# Fitting a nanobody to the helix and strand face of a GIY-YIG domain

This site posed a problem of mixed chemistry. Hydrocarbon side chains, which gain from being buried, lay among acids and hydroxyls, which need new hydrogen-bond partners once water is displaced. The target was a GIY-YIG domain-containing protein from a Puniceicoccaceae bacterium, and the binder was a 115-residue nanobody (VHH). Every structure and every effect on binding here came from computation rather than experiment.

Target: MSSYSQSGTWSVYIIRCADSTLYTGISTNVTRRFEEHTSSSPRSAKYLRGRTPLELIYAKEIGTQSEATIEERRIKALTKAQKLNLVAELS

Starting binder: QVQLVESGGGLVQAGGSLRLSCAASGFTKRFYAMYWYRQAPGKEREWVAAIIVGTGIKEYADSVKGRFTISRDNAKNTVYLQMNSLKPEDTAVYYCYVNEGGRYWGQGTQVTVSA

Modelled complex:
Amino acid sequence: MSSYSQSGTWSVYIIRCADSTLYTGISTNVTRRFEEHTSSSPRSAKYLRGRTPLELIYAKEIGTQSEATIEERRIKALTKAQKLNLVAELS
Amino acid sequence: QVQLVESGGGLVQAGGSLRLSCAASGFTKRFYAMYWYRQAPGKEREWVAAIIVGTGIKEYADSVKGRFTISRDNAKNTVYLQMNSLKPEDTAVYYCYVNEGGRYWGQGTQVTVSA
Repeated sequence: MSSYSQSGTWSVYIIRCADSTLYTGISTNVTRRFEEHTSSSPRSAKYLRGRTPLELIYAKEIGTQSEATIEERRIKALTKAQKLNLVAELS
Repeated sequence: QVQLVESGGGLVQAGGSLRLSCAASGFTKRFYAMYWYRQAPGKEREWVAAIIVGTGIKEYADSVKGRFTISRDNAKNTVYLQMNSLKPEDTAVYYCYVNEGGRYWGQGTQVTVSA
């Protein structure tokens, strides 16, 4: 076996930082990942440290890790305005 | 500004059921993570379940999977924890917690499961 199957379904998410910048990530457990980001956890993303409070503004179930990685890259390439439009379409 | 009020705790026999409620107010956003945590006497507070409001994404701790169900009433901004097949080890104070522009905890509701 060349790789281990990931349990659960991968989701993409967007966090708004206190300085209004947007951070995109993927996870099989967005609620736990978001809490790691908001805490002093060593697992939190370096970019997000010191940018609290954080706000989860978008989350969407995607599927496989490969599919979520592709969607993550697509979203990261969007402008801030385009990301906020994505958030608005879900509401 | 955010306010959380838990209810539905009580005394129940092992194998029984309870439904906890977390009524939330003061939110301005449609998408936020809402969690249930619990703390037994002498133990650390532990995560139980979570829902991302505005989506269908739900997550559970392994110890409660298949027995507990988190849900939301779309009309009332209220999150529920349906607890079935309760065990004495589920005895704890259950807290509602939200992470939306800040961290907000409810006061907790006691659940006691007798043998």

Numbering runs sequentially along each chain, without an antibody scheme. All mutations were in the binder, and each round was made from the running best and compared with it.

## CDR1 and the target's helix

Round 1. If p.Lys29Ser were made, the model indicated, binding would probably be compromised. Binder Lys29 had formed a salt bridge with target Glu55, despite sitting near the positive target Arg16. The mutant could not be placed reliably and was dropped. The lost charge pair may have mattered in this starting background.

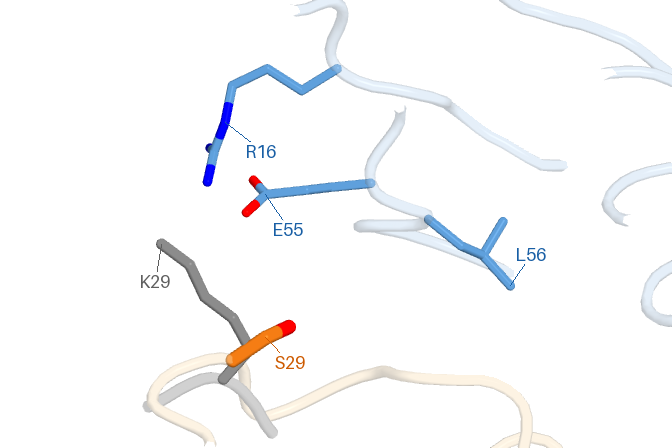
p.Lys29Ser near target Arg16, Glu55 and Leu56, with the old side chain gray, the new one orange and target residues blue. Dashes in these pictures mark polar contacts in a single prediction; the text goes by what most predictions agree on, which may be fewer bonds.

Round 2. The binder was changed by p.Ala33Val, with no net effect predicted. Alanine had only grazed target Thr31 and Leu56, whereas valine rested against both, and binder Phe31 also reached Leu56. The closer fit brought no evident benefit, so the starting design stayed.

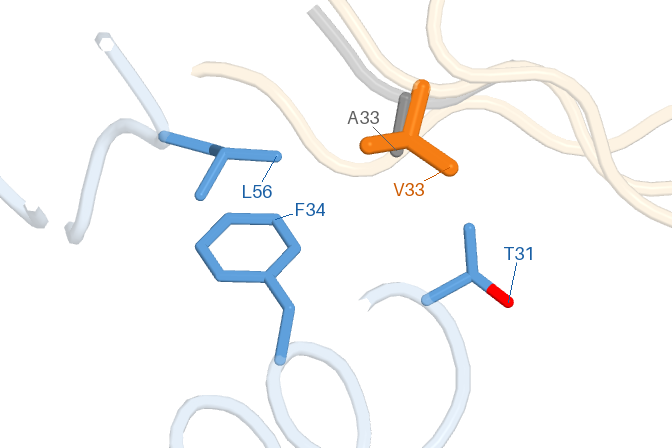
p.Ala33Val beside target Thr31, Phe34 and Leu56.

Round 3. With p.Ala50Val/p.Gly101Asn, predicted binding weakened. Ala50 in CDR2 had lain against target Thr31, and Gly101 in CDR3 had skimmed target Pro53, Leu54 and Glu55. Either larger residue might have crowded its spot, but the discarded pair gave no dependable structure to check.

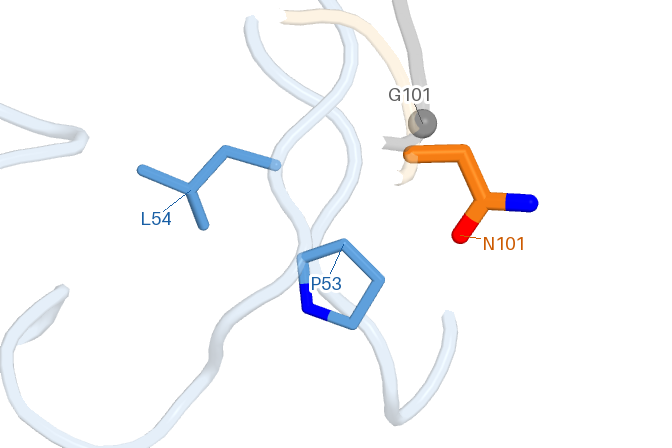
p.Gly101Asn laid onto the earlier pose, near target Pro53 and Leu54.

Round 4. The mutant p.Tyr35His/p.Tyr97Thr was classed as affinity-reducing in the model. Binder Tyr35 had hydrogen-bonded to the backbone of target Thr31, and binder Tyr97 to target Glu35. Shorter side chains may have fallen short of this helix, though the placement was uncertain and neither could be blamed alone. Both were set aside.

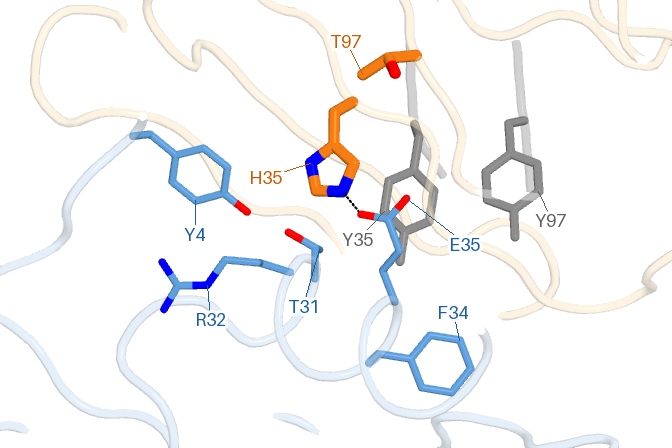
p.Tyr35His/p.Tyr97Thr near target Thr31, Phe34 and Glu35.

Round 5. Making p.Tyr35Asn would probably improve binding, by the calculation, and it became the running best. Asparagine hardly reached target Thr31, giving up tyrosine's hydrogen bond and its contact with target Glu35. However, binder Glu59 gained hydrogen bonds to the backbone of target Val30 and Thr31 and to the Thr31 hydroxyl. The benefit plausibly came from that rearrangement, which cost contacts of binder Arg30 with target Ser91 and binder Ile52 with target Ala59.

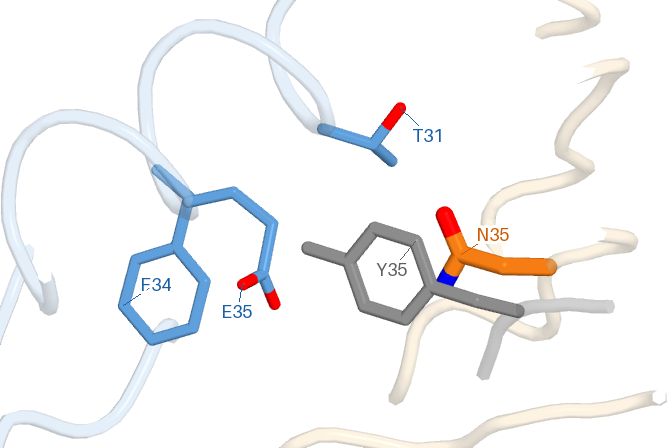
p.Tyr35Asn facing target Thr31, Phe34 and Glu35.

## CDR2 and the target's strands

Round 6. The binder received p.Ala33Val/p.Ile57Phe, and a large predicted enhancement followed, making this the running best. Binder Phe57 kept isoleucine's contacts with target Ala59, Lys60 and Glu61 and added Ser11 and Val30. Binder Val33 touched target Phe34 and Leu56 as well as Thr31. A broad ring and a small branched residue apparently filled space between helix and strands, though this round could not divide the credit.

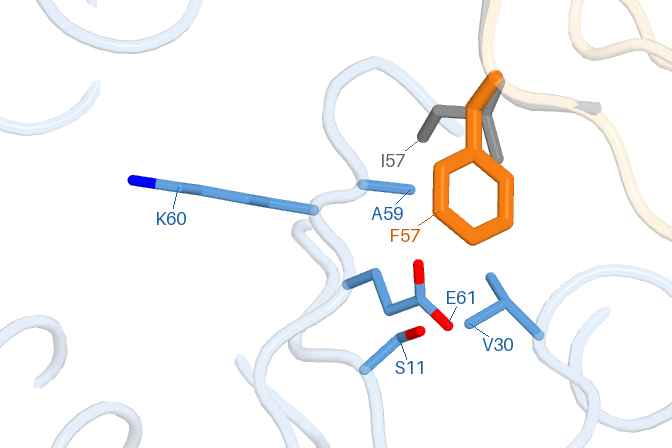
p.Ile57Phe among target Ser11, Val30, Ala59, Lys60 and Glu61, with the old binder laid onto the new pose.

Round 7. With p.Thr55Val/p.Phe57Ile, modelled binding weakened sharply, and the pair was rejected. It removed the binder's ring and the hydroxyl of binder Thr55, which had only brushed target Ile57 and Tyr58. No trustworthy arrangement emerged to show which loss mattered.

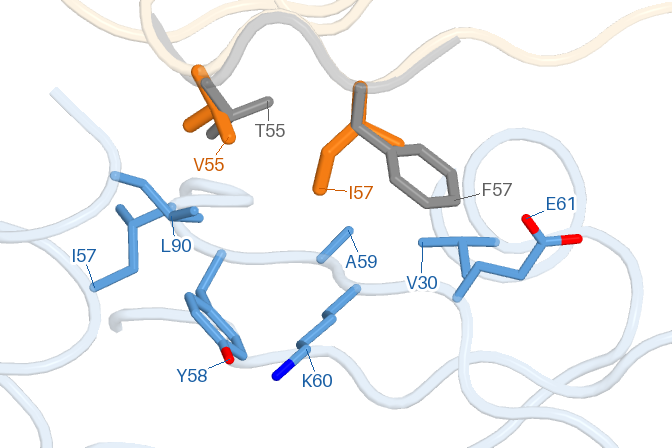
p.Thr55Val/p.Phe57Ile laid onto the earlier pose, near target Ile57, Tyr58, Ala59 and Glu61.

Round 8. For p.Phe31Ile/p.Phe57Ile, the computed verdict was affinity-neutral, so the running best stood. Binder Ile57 lost target Ser11 and Val30, while binder Ile31 kept target Ile57 and traded Glu55 and Val87 for Leu56. The nanobody shifted, letting its Arg30 hydrogen-bond to the backbone of target Val87, its Ile52 reach target Val30 and its Thr55 reach target Ala59. This repositioning may have compensated for the missing rings.

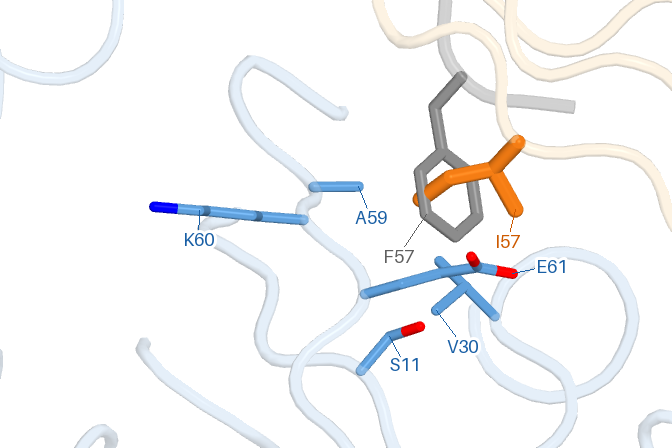
p.Phe57Ile beside target Ser11, Val30, Ala59, Lys60 and Glu61.

Round 9. If p.Phe57Trp/p.Glu59His were made, binding would be expected to suffer badly. The mutant had no convincing placement and was dropped. Tryptophan may have been too bulky for phenylalanine's space, or histidine unable to replace the hydrogen bonds that binder Glu59 made to target Val30 and Thr31.

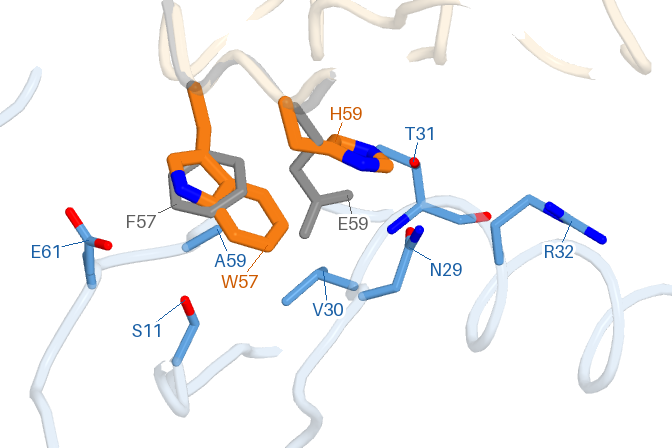
p.Phe57Trp/p.Glu59His laid onto the earlier pose, near target Ser11, Val30, Thr31 and Ala59.

Round 10. Changing the binder by p.Ala50Met/p.Phe57Tyr brought a large predicted impairment, and neither mutation was kept. Methionine added bulk where alanine had met target Thr31, and tyrosine added a hydroxyl to a ring already in close contact with the target. Crowding at either position was plausible, but the structure was too uncertain to tell.

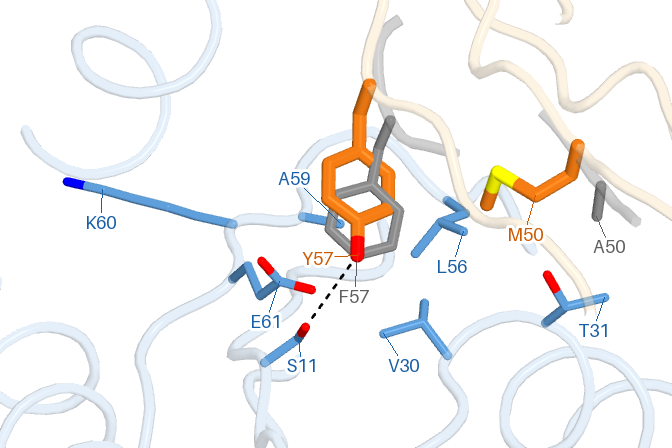
p.Ala50Met/p.Phe57Tyr near target Ser11, Val30, Thr31 and Ala59.

## Polar contacts around the target's Glu55 and Thr31

Round 11. With p.Lys29Ser/p.Asn35Tyr, predicted binding improved, giving a new running best. Binder Lys29 had by now almost left target Glu55, and serine formed a hydrogen bond there. Binder Asn35 had no lasting contact, whereas the restored tyrosine lay against target Thr31 and Glu35, bonding to the former's backbone and the latter's carboxylate. Binder Glu59 kept its bonds too. Serine and tyrosine had each been the poorer choice in rounds 1 and 5, so their value apparently depended on the surrounding residues.

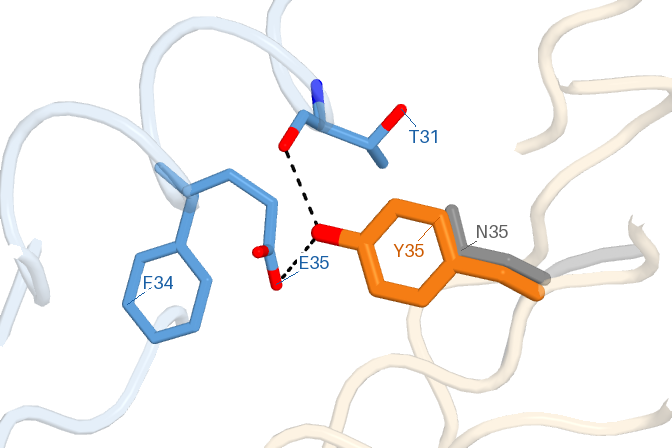
p.Asn35Tyr facing target Thr31, Phe34 and Glu35.

Round 12. The model classed p.Ile52Asn/p.Glu59Gly as strongly affinity-reducing, and it was discarded without yielding a reliable complex. Binder Ile52 had covered target Thr31 and Leu56, a job poorly suited to a polar amide. Glycine also lacked the carboxylate that had bonded to target Val30 and Thr31. Either loss could have been responsible.

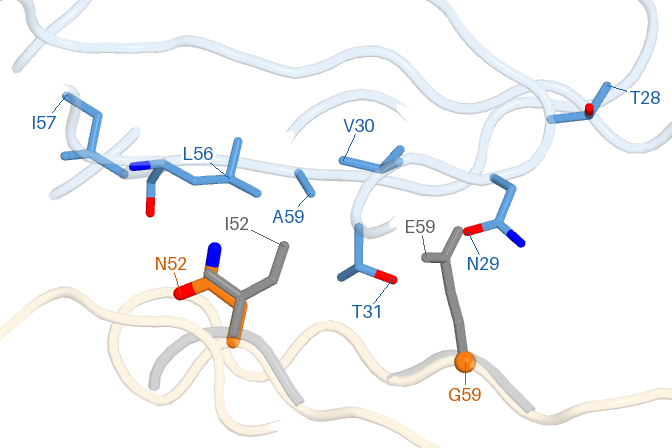
p.Ile52Asn/p.Glu59Gly laid onto the earlier pose, near target Asn29, Val30, Thr31 and Leu56.

## The central patch and its rim

Round 13. Introducing p.Phe57Met would probably compromise binding severely, according to the model, so phenylalanine stayed. Of the ring's target partners, methionine kept only Ala59, and binder Glu59 lost its hold on target Val30. New contacts from binder Phe31 and Ile52 did not make up for this. The single mutation suggested that, in this pose, shape mattered beyond hydrophobicity.

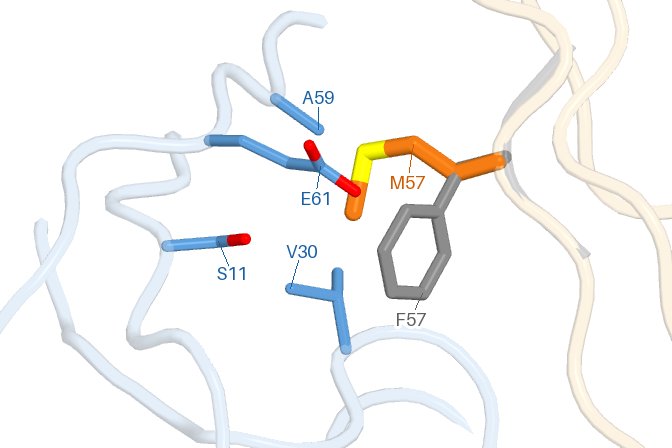
p.Phe57Met near target Ser11, Val30, Ala59 and Glu61, with the old binder laid onto the new pose.

Round 14. The binder was given p.Ser29Thr/p.Thr55Arg, and the computed result was a large impairment. Binder Thr29 touched target Glu55 without serine's hydrogen bond. Binder Arg55 bonded to target Ser91 and the backbone of target Ile57 and Val87, but binder Phe31, Ile52 and Phe57 lost contact with target Val87, Thr31 and Glu61, respectively. The new polar bonds may have come at the expense of packing, and the pair was dropped.

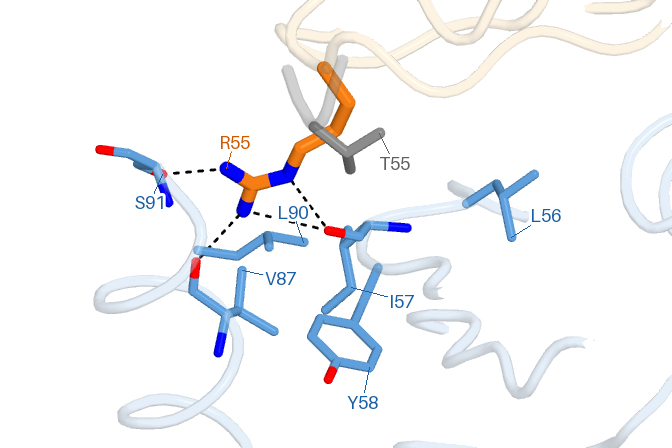
p.Thr55Arg near target Ile57, Val87, Leu90 and Ser91.

Round 15. With p.Glu100Ser, predicted binding held steady, and the running best was unchanged. This CDR3 glutamate had started near the like-charged target Glu55, but by now neither it nor serine engaged the target consistently. There was probably little repulsion left to relieve.

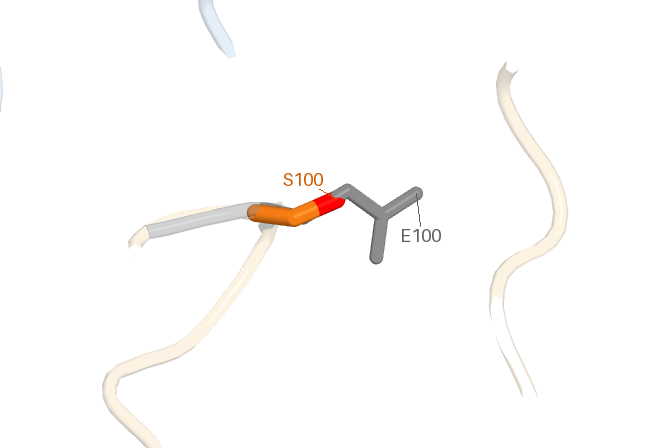
p.Glu100Ser, with no target residue close enough to draw.

Round 16. The mutant p.Tyr35His was classed as strongly affinity-reducing in the prediction and was rejected. Tyrosine had bridged target Thr31 and Glu35, and histidine gave no credible complex. Lost reach may have contributed, but could not be the whole story, since the still smaller asparagine had helped in an earlier background.

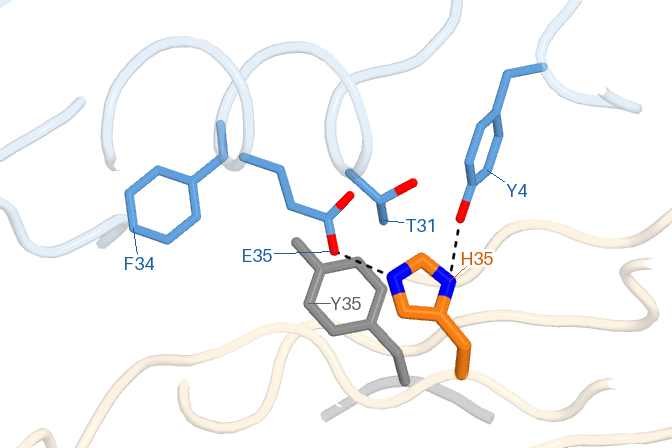
p.Tyr35His near target Thr31, Phe34 and Glu35.

Round 17. If p.Lys58Thr were made, modelled binding would probably be compromised, so lysine stayed. Neither residue kept in touch with the target, although nearby binder Thr55 lost its contact with target Ile57. An indirect effect on CDR2 was possible, but the contacts did not settle it.

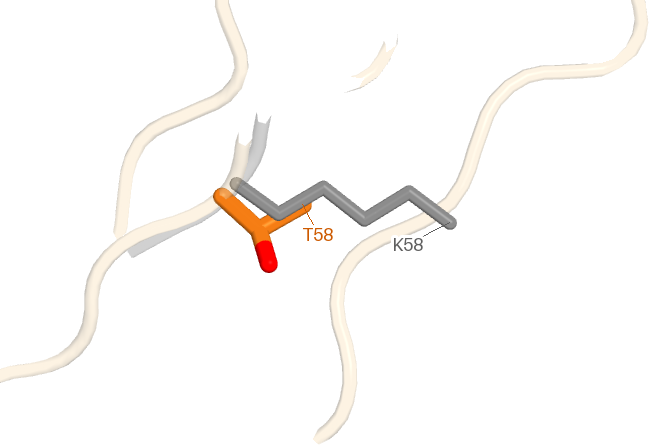
p.Lys58Thr, with no target residue close enough to draw.

Round 18. Changing the binder by p.Met34Glu/p.Glu100Ser had no net predicted effect, and the pair was not adopted. Neither position had a persistent target partner before or after. This methionine normally points into a nanobody's core, however, so a charge there could harm folding.

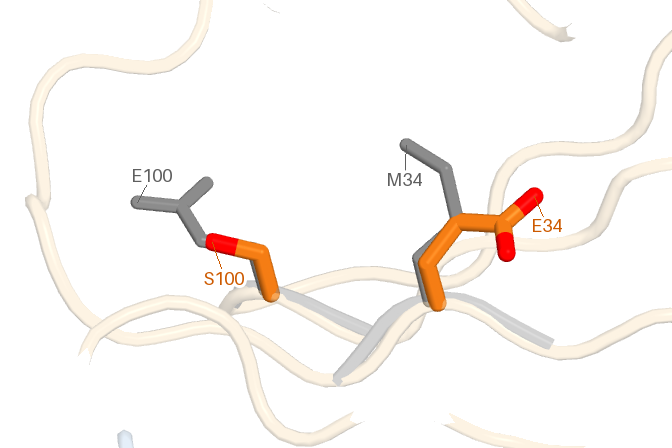
p.Met34Glu/p.Glu100Ser, with no target residue close enough to draw.

Round 19. With p.Val33Leu/p.Ile52Leu, computed binding weakened, and the running best stood. Both leucines kept target Leu56 but lost Thr31, with binder Leu52 meeting target Tyr58 instead. Binder Trp47 picked up Thr31, yet binder Tyr35 lost its backbone bond there. The beta-branched originals seemed, as a pair, to fit the helix better.

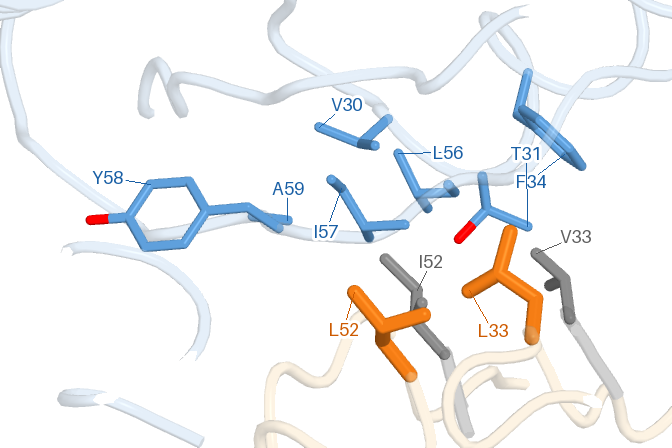
p.Val33Leu/p.Ile52Leu near target Thr31, Phe34, Leu56 and Tyr58.

## What this surface asks of a binder

The best design overall came from round 11 and differed from the start by p.Lys29Ser/p.Ala33Val/p.Ile57Phe. Its interface was modelled with confidence, and its predicted binding was far better than the starting binder's.

Final binder: QVQLVESGGGLVQAGGSLRLSCAASGFTSRFYVMYWYRQAPGKEREWVAAIIVGTGFKEYADSVKGRFTISRDNAKNTVYLQMNSLKPEDTAVYYCYVNEGGRYWGQGTQVTVSA

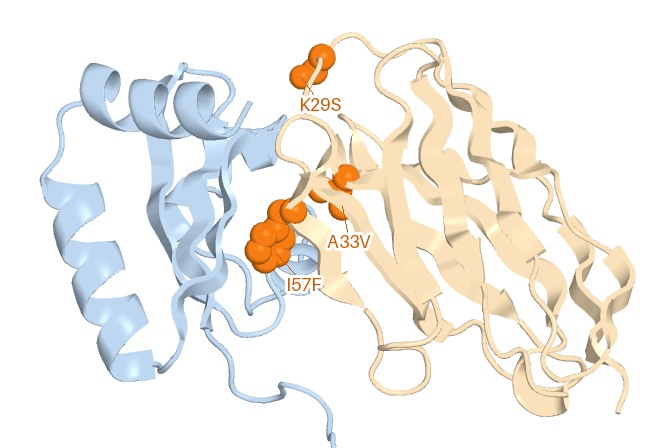
The final complex, with the target pale blue, the binder pale orange and side chains that differ from the start as orange spheres.

The predictions favored a compact hydrophobic center, with binder Val33 and Ile52 over target Thr31 and Leu56, and a small residue at binder position 50. Binder Phe57 spanned from target Val30 to the strands, while binder Phe31 covered target Ile57 and Val87. Isoleucines at these two positions were tolerated together, with a shifted pose.

Around that center, the predictions favored well-placed polar groups: binder Glu59 at target Val30 and Thr31, binder Tyr35 between target Thr31 and Glu35, and binder Ser29 at target Glu55. In CDR3, Tyr97, Asn99 and Arg103 all bonded to target Glu35, and the latter two also to target Thr38, though none was tested alone.

In the binder, the clearest things to avoid were methionine at 57, histidine at 35 and threonine at 58. Evidence against enlarging position 50, replacing Ile52, Thr55 or Glu59, or putting a bigger ring at 57 came only from paired mutations. Extra contacts did not guarantee better predicted binding, and a mutation that did poorly in one background was worth retesting in another.